Biochemist: What are the two sequences?

Structural biologist: The target is a DUF1266 domain-containing protein from Betaproteobacteria, possibly a single domain of it: MNPLQLHSAGATVAHTSPFAALEVPMDTGMLASELRETWVQPLYFGIHKAAAQDFLVGNAHCITVELISQLLANFDWRSRTVGAYLVAVSDKAELTTWIDRLLLRSDVCYAGAAYCFALAAINSEESIAFLEEYLSYYLSQTELWFDQAHAMAALSYLDDVNGTARAAHYGEEWASFVANKTNWNLEESIARFKESMIKLQNIRSRIALNDAL

The starting design is a 93-residue minibinder: SEYIEKQKKILPILLKALKKNPKDIEPKSAVPEFIHANGNNPEILEILKKSPEAKKVAKEVLSFKDEDAFEDKYGILVNMLPGLKHIAEKILK

Co-folded model of the target and the binder:
């Protein structure tokens, strides 16, 4: 087993939740090497670096529902993370429910940050409702260190953008969730999330400029 | 549980790979990712506390000056840094 396969095998989680019955594609085979090398390797570590941003801008014309579907269907946090980034970059709102099911199920590590990012990028009544559904359940799951902070940050970001106050409704649940967790700083989580959204906006603007040429 | 028994089998493989080739586990994240995902389980935590490699990772996690420095090395794991720090502290106690 190569190091990437070994790592993926260690990065799944099992937990009991009401969302286990939600159906999503779960392709446990290896992602085609072309997709892994072309799309996953450059992007799965995040979009914070200029190289990843330049890659997205240069390859935006190749971002299709078919490509994203192959990435999200793969039972691997790296593929799903990249799939979610591509949803956000290309604003593929028709994939919102799929992203939501992946977030609610939370079968793989780390990709939930990217799911929250994609839901915030879509910024629809549906995507907001999905973030709230996640928080309504997972803030009570104090033993699960999942994406509760990312979902709070995404909802807080959307409140600022939309002039709403939905995140405040979860203040007591958040306080209870972090009561014995000394390293959490929600304001820092929100600030980092906003920085990521600024980078997304810059990527989208660069793509739009290229399309005008 | 069946999941935890699988994780117990995976952990020594990850630690051995990290010891042999500390830069080859792509993206140099496999052990921190495992720690974050599983290190709150008491049985897993006890194994981590006995591993020199896991303790080295725990010390490294706690040593970063700021989140930007952590992100440079560990990328998206910066999003889970509070949880990872919490477990790292438990490993070193």
């Amino acid at each position: 087993m190569n190091p990437l396969q070994l790592h993926s095998a260690g990065a799944t989680v099992a937990h009991t939740s009401p969302f286990a019955a939600l159906e999503v594609p779960m392709d446990t085979g290896m992602l085609a090497s072309e997709l892994r090398e072309t799309w996953v390797q450059p992007l799965y570590f995040g979009i914070h670096k200029a190289a990843a941003q330049d890659f997205l801008v240069g390859n935006a014309h190749c971002i299709t529902v078919e490509l994203i579907s192959q990435l999200l269907a793969n039972f691997d946090w790296r593929s799903r993370t990249v799939g979610a980034y591509l949803v956000a970059v290309s604003d593929k709102a028709e994939l919102t429910t799929w992203i939501d099911r992946l977030l609610l199920r939370s079968d793989v590590c780390y990709a939930g940050a990217a799911y929250c990012f994609a839901l915030a990028a879509i910024n629809s009544e549906e995507s907001i409702a999905f973030l709230e559904e996640y928080l309504s359940y997972y803030l009570s799951q104090t033993e699960l260190w999942f994406d509760q902070a990312h979902a709070m940050a995404a909802l807080s970001y959307l409140d600022d953008v939309n002039g709403t106050a939905r995140a405040a409704h979860y203040g007591e649940e958040w306080a209870s969730f972090v009561a014995n967790k000394t390293n959490w700083n929600l304001e820092e989580s929100i600030a980092r999330f906003k920085e990521s959204m600024i980078k997304l906006q810059n990527i989208r603007s660069r793509i739009a400029l290229n399309d005008a040429l | 549980s069946e999941y935890i028994e699988k994780q117990k089998k995976i952990l020594p493989i990850l630690l051995k790979a990290l010891k042999k080739n500390p830069k080859d586990i792509e993206p140099k994240s496999a052990v921190p990712e495992f720690i974050h995902a599983n290190g709150n389980n008491p049985e897993i935590l006890e194994i981590l506390k006995k591993s020199p490699e896991a303790k080295k990772v725990a010390k490294e996690v706690l040593s970063f000056k700021d989140e930007d420095a952590f992100e440079d090395k560990y990328g998206i794991l910066v999003n889970m840094l509070p949880g990872l720090k919490h477990i790292a502290e438990k490993i070193l106690k």

Biochemist: Where do they meet?

Structural biologist: Binder helix 1 reaches the target's T12 to A14 loop, and helix 2 lies against target W77, R78, Y110 and W145. Helix 5 faces target H48, E188 and R192, while helix 6 runs along a largely aromatic surface including target F45, Y110, H150 and W184. All the structures and binding effects here are computed, not measured.

Biochemist: What does the swap E71K do to the binder?

Structural biologist: Predicted affinity falls. E71, in helix 5, rests against target H48, and the mutant has no reliable placement on the target. Lysine reverses the charge on a helix facing target R192, which may be unfavorable.

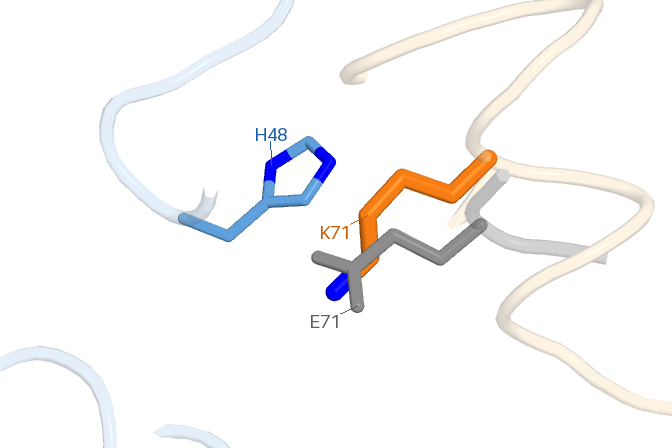
E71K beside target H48, with the old side chain gray, the new one orange and target residues blue. Throughout, dashed lines are the polar contacts of just the one model drawn; only those that persist from model to model count as bonds in the text.

Biochemist: And E33N/G75F?

Structural biologist: That mutant scores below the parent sequence. E33, in helix 2, lies against target W77 and Y110 and forms a salt bridge with R78, which neutral asparagine cannot do. Phenylalanine adds bulk at binder G75, a loop residue grazing target F45 and H48. The resulting complex is uncertain, and either swap could be responsible.

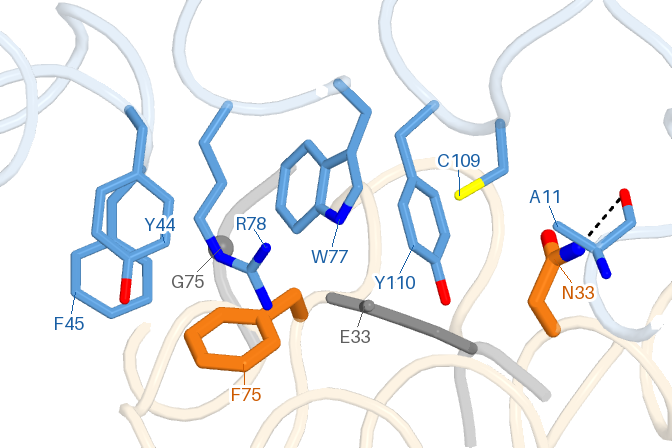
E33N/G75F with target residues including F45, W77, R78 and Y110.

Biochemist: How about F34L/N40S?

Structural biologist: It ranks worse, with no dependable binding geometry. F34, in helix 2, only brushes target Y110, and N40, in a binder loop, only brushes target W145. Both side chains shrink, but such faint contacts do not explain the loss.

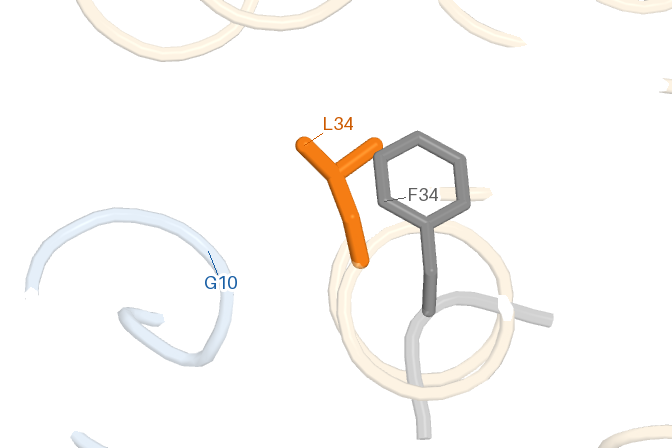
F34L near target G10.

Biochemist: What happens with P27Y/E67R?

Structural biologist: The pair is predicted to diminish binding. P27, in helix 2, skims target R78. E67, in helix 5, forms a salt bridge with target R192 while sitting near the like-charged E188. Arginine might suit E188 but repel R192. That is only inference, since the mutant cannot be placed reliably and the proline changes too.

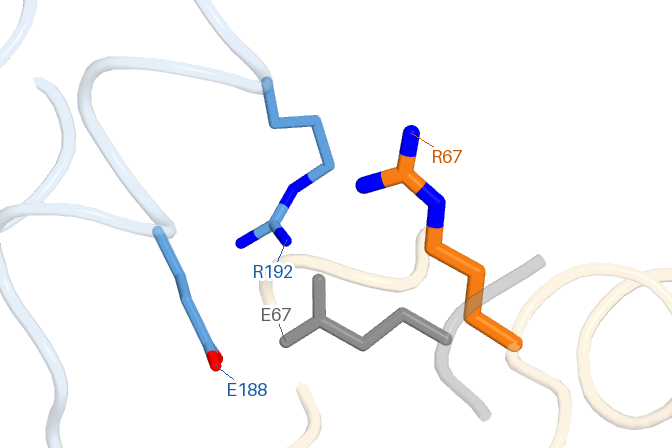
E67R with target E188 and R192, the mutant overlaid on the earlier design's position.

Biochemist: What about Q7K/N40Q?

Structural biologist: Predicted affinity rises. Binder Q7, in helix 1, has no lasting contact, whereas lysine hydrogen-bonds to the backbone of target A9, G10 and T12. Its long, positive side chain plausibly suits carbonyls exposed where a target helix ends. Binder Q40, longer than asparagine, reaches the backbone of target E143 and lies against W145.

Binder I10, P27 and F34 also gain contacts with target L6, H7 and G10 respectively, although binder E33 loses its bridge to R78. The swaps share the credit, and this mutant becomes the parent sequence.

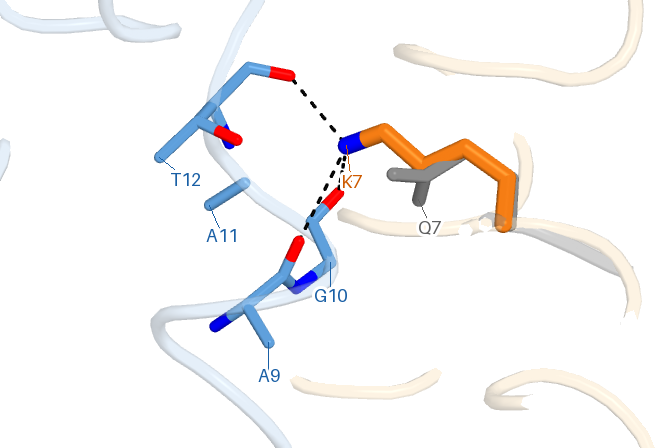
Q7K with target A9, G10, A11 and T12.

Biochemist: How does L14M/I76P fare?

Structural biologist: It scores above the parent sequence. In helix 1, methionine keeps the leucine's contact with target L6. In helix 6, proline gives up a backbone hydrogen bond to target F45 but nestles against Y44 as well as F45 and W77. Its compact, rigid ring may suit that aromatic cluster. Binder Y3 and K7 add hydrogen bonds to target A14 and T12 respectively. Neither swap is isolated, and both carry forward.

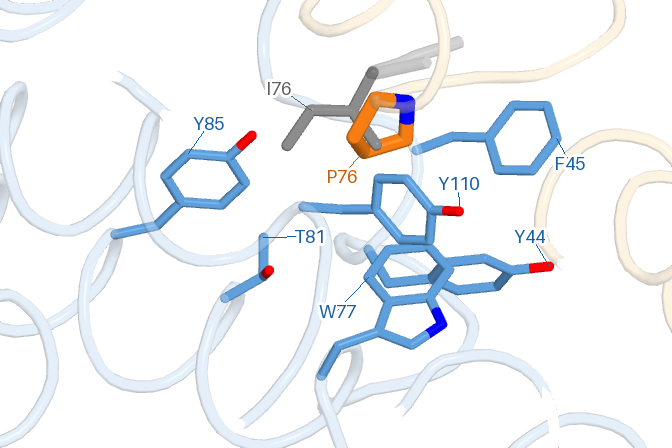
I76P among target residues including Y44, F45 and W77.

Biochemist: And E71M/N79Q?

Structural biologist: Predicted affinity falls sharply, and the complex becomes uncertain. Binder E71 now hydrogen-bonds to target H48 and forms a salt bridge with R192. Methionine, like the earlier lysine, lacks the acid for that pairing. N79, in helix 6, fits against target A113 and H150, with a backbone hydrogen bond to the latter, and glutamine may be too long there.

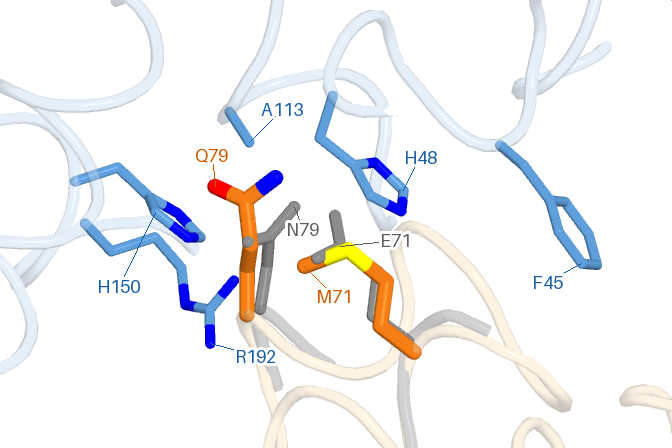
E71M/N79Q with target F45, H48, A113, H150 and R192.

Biochemist: What comes of H36A/P82D?

Structural biologist: This mutant ranks far worse and finds no convincing placement. H36, in helix 2, leans on target Y110, and P82, in helix 6, on target N183 and W184. Alanine removes one ring, and aspartate replaces the other with a charge. Either may cost contact with an aromatic partner.

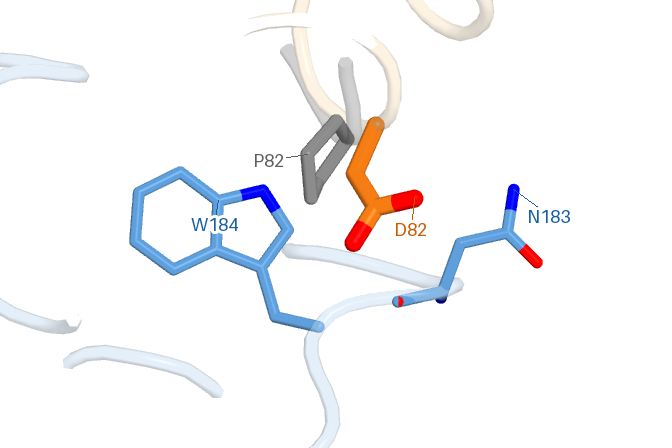
P82D beside target N183 and W184.

Biochemist: What does F34R/E67D give?

Structural biologist: A large drop in predicted affinity, with no trustworthy complex. Binder F34 now covers target G10, where a flat ring may fit better than arginine or the earlier leucine. Aspartate keeps binder E67's charge but may be too short to reach target R192. Length could therefore matter alongside charge, though the two swaps cannot be separated.

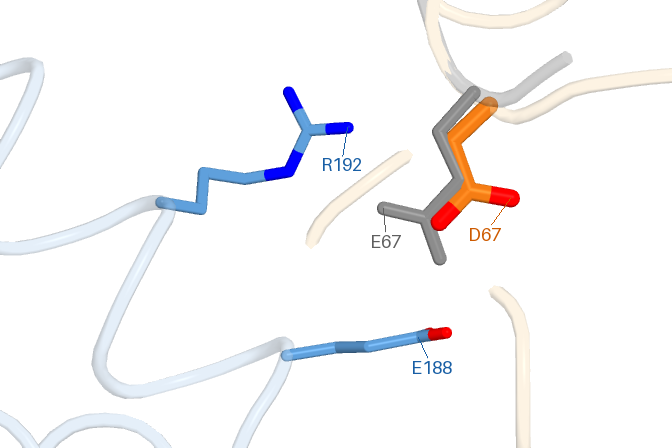
E67D with target E188 and R192.

Biochemist: And G83H?

Structural biologist: It is predicted to boost binding. The glycine, in helix 6, scarcely meets target W145 and W184, while histidine sets a ring against W145. Binder H36 also gains a hydrogen bond to target Y110, though binder Y3 and K7 lose some contacts. This lone swap earns the credit, probably by filling space beside the tryptophan, and joins the parent sequence.

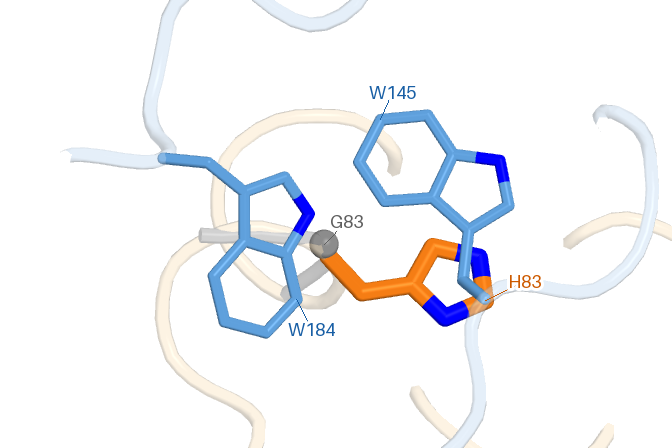
G83H with target W145 and W184.

Biochemist: What is the result for Q40S/K85V?

Structural biologist: It scores far below the parent sequence. Binder Q40 now only grazes target E143 and W145, and K85, in helix 6, grazes target N183. Neither shorter replacement holds a contact. The binder shifts, and its K7 and E33 lose hydrogen bonds to target A9 and Y110 respectively. Serine at 40 appears in both losing mutants at that position, hinting that reach matters, but the local contacts hardly explain so large a fall.

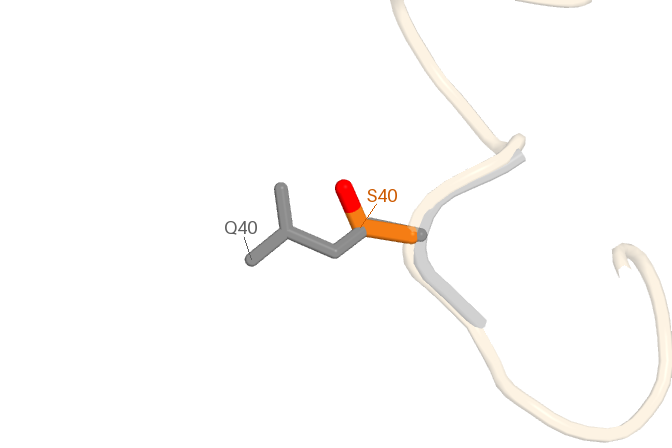
Q40S, with the old binder overlaid on the new position and no target residue near enough to draw.

Biochemist: How about K6W/M80K?

Structural biologist: Predicted affinity falls steeply, leaving the binder's placement unresolved. Binder K6, in helix 1, has no regular target partner. M80, in helix 6, sits among target Y110, F146 and W184, so burying lysine's charge there is a likely cost, though the added tryptophan may contribute.

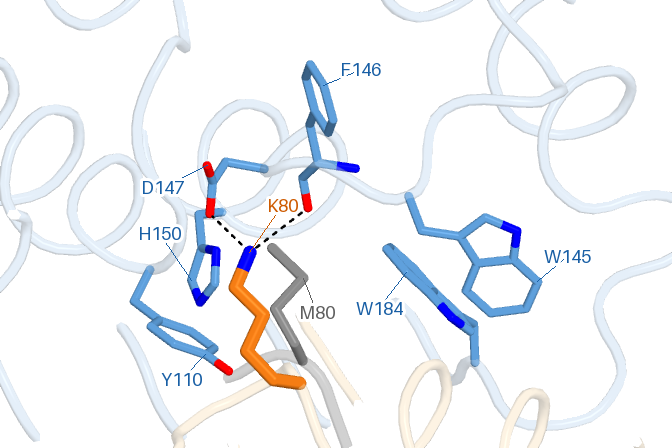
M80K among target residues including Y110, F146 and W184.

Biochemist: And A30H/M80L?

Structural biologist: It ranks worse. In helix 2, histidine touches target H7, where alanine has no steady contact, and binder Y3 gains hydrogen bonds to target T12 and V13. But leucine at binder position 80 keeps only target Y110, losing F146 and W184. Together with the lysine mutant, that suggests the pocket prefers a side chain that is long and flexible as well as nonpolar.

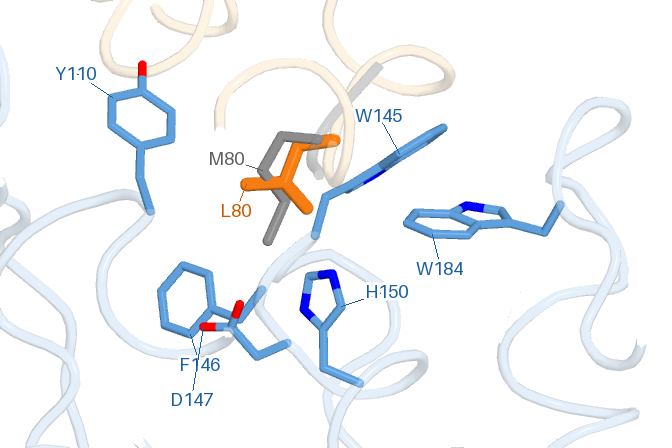
M80L among target residues including Y110, F146 and W184.

Biochemist: What does K7N/L77W do?

Structural biologist: It is predicted to diminish binding greatly, and no reliable complex emerges. Asparagine probably cannot reach the backbone of target A9 as binder K7 does. L77, in helix 6, rests against target Y110, where tryptophan may be too bulky.

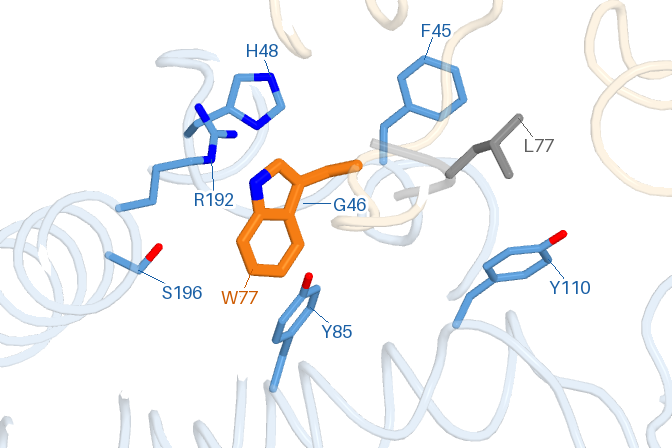
L77W with target residues including F45, Y85 and Y110, the mutant overlaid on the earlier design's position.

Biochemist: What about P32M/V78I?

Structural biologist: Predicted affinity rises substantially. In helix 2, methionine just brushes target Y110, where proline has no lasting contact. In helix 6, isoleucine, like valine, only skims target R192. Binder Y3 gains hydrogen bonds to target T12 and V13, while binder E33 and H36 lose hydrogen bonds to target Y110, and binder E71 loses its bond to H48.

These contacts do not explain the size of the gain. Removing a proline may steady helix 2, but that is conjecture. Both swaps enter the parent sequence.

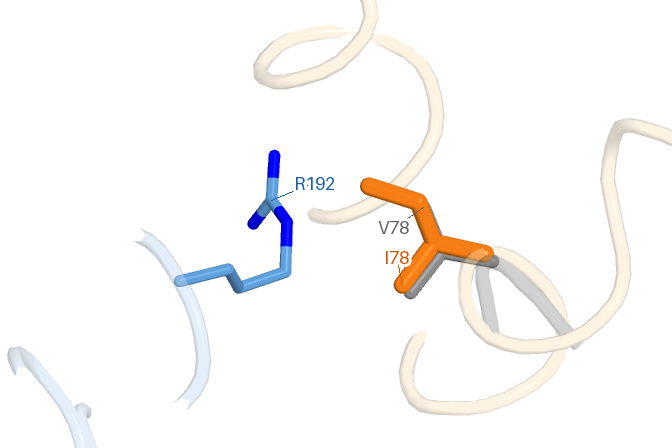
V78I near target R192.

Biochemist: And K7F/L77V?

Structural biologist: The mutant ranks much worse. Phenylalanine lies against target L6 and H7 but cannot make the lysine's hydrogen bonds to A9, G10 and T12. Binder Y3 also loses bonds to target T12 and V13, despite new helix 1 contacts around target P3. The smaller valine at binder position 77 keeps target Y110 but loses W77. With the tryptophan mutant, this hints that leucine is about the size that fits.

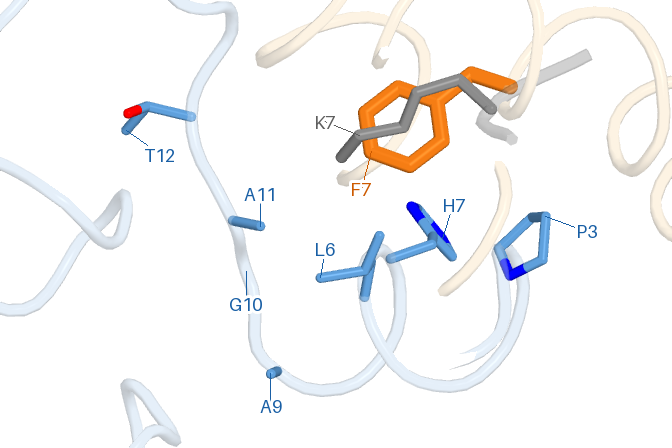
K7F with target residues including L6, H7, A9, G10 and T12.

Biochemist: Which design comes out best overall?

Structural biologist: The one carrying Q7K/L14M/P32M/N40Q/I76P/V78I/G83H. It ranks far better than the start, and its interface is predicted with confidence: SEYIEKKKKILPIMLKALKKNPKDIEPKSAVMEFIHANGQNPEILEILKKSPEAKKVAKEVLSFKDEDAFEDKYGPLINMLPHLKHIAEKILK

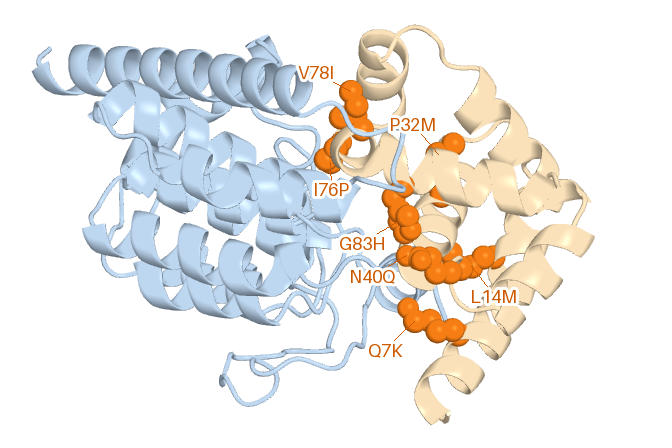
The final complex, with the target pale blue, the binder pale orange and side chains that differ from the start as orange spheres.

Biochemist: So what does this target want from a binder?

Structural biologist: The predictions favor hydrogen-bond donors along the target's A9 to A14 backbone, supplied by binder Y3 and the long K7. They favor acids facing the target's positive residues: binder E33 at R78, binder E67, D68 and E71 at R192, and binder D72 at K49.

The aromatic surface appears to want closely fitted side chains. Binder P76 meets target Y44, F45 and W77, binder L77 meets W77 and Y110, and binder M80 reaches Y110, W145, F146 and W184. Binder N79 sits against target H150, P82 against W184 and H83 against W145. Around these, the favored design has F34 over target G10, Q40 reaching target E143, and M32 and I78, whose roles are unclear.

The predictions argue against reversing, removing or shortening the acids near target R192, and against a short or aromatic residue at binder position 7. They also disfavor a charge or a shorter side chain at 80, and resizing L77. Most swaps come in pairs, so the firmest single-residue lessons are to keep the binder's glutamate at 71 and to prefer histidine over glycine at 83.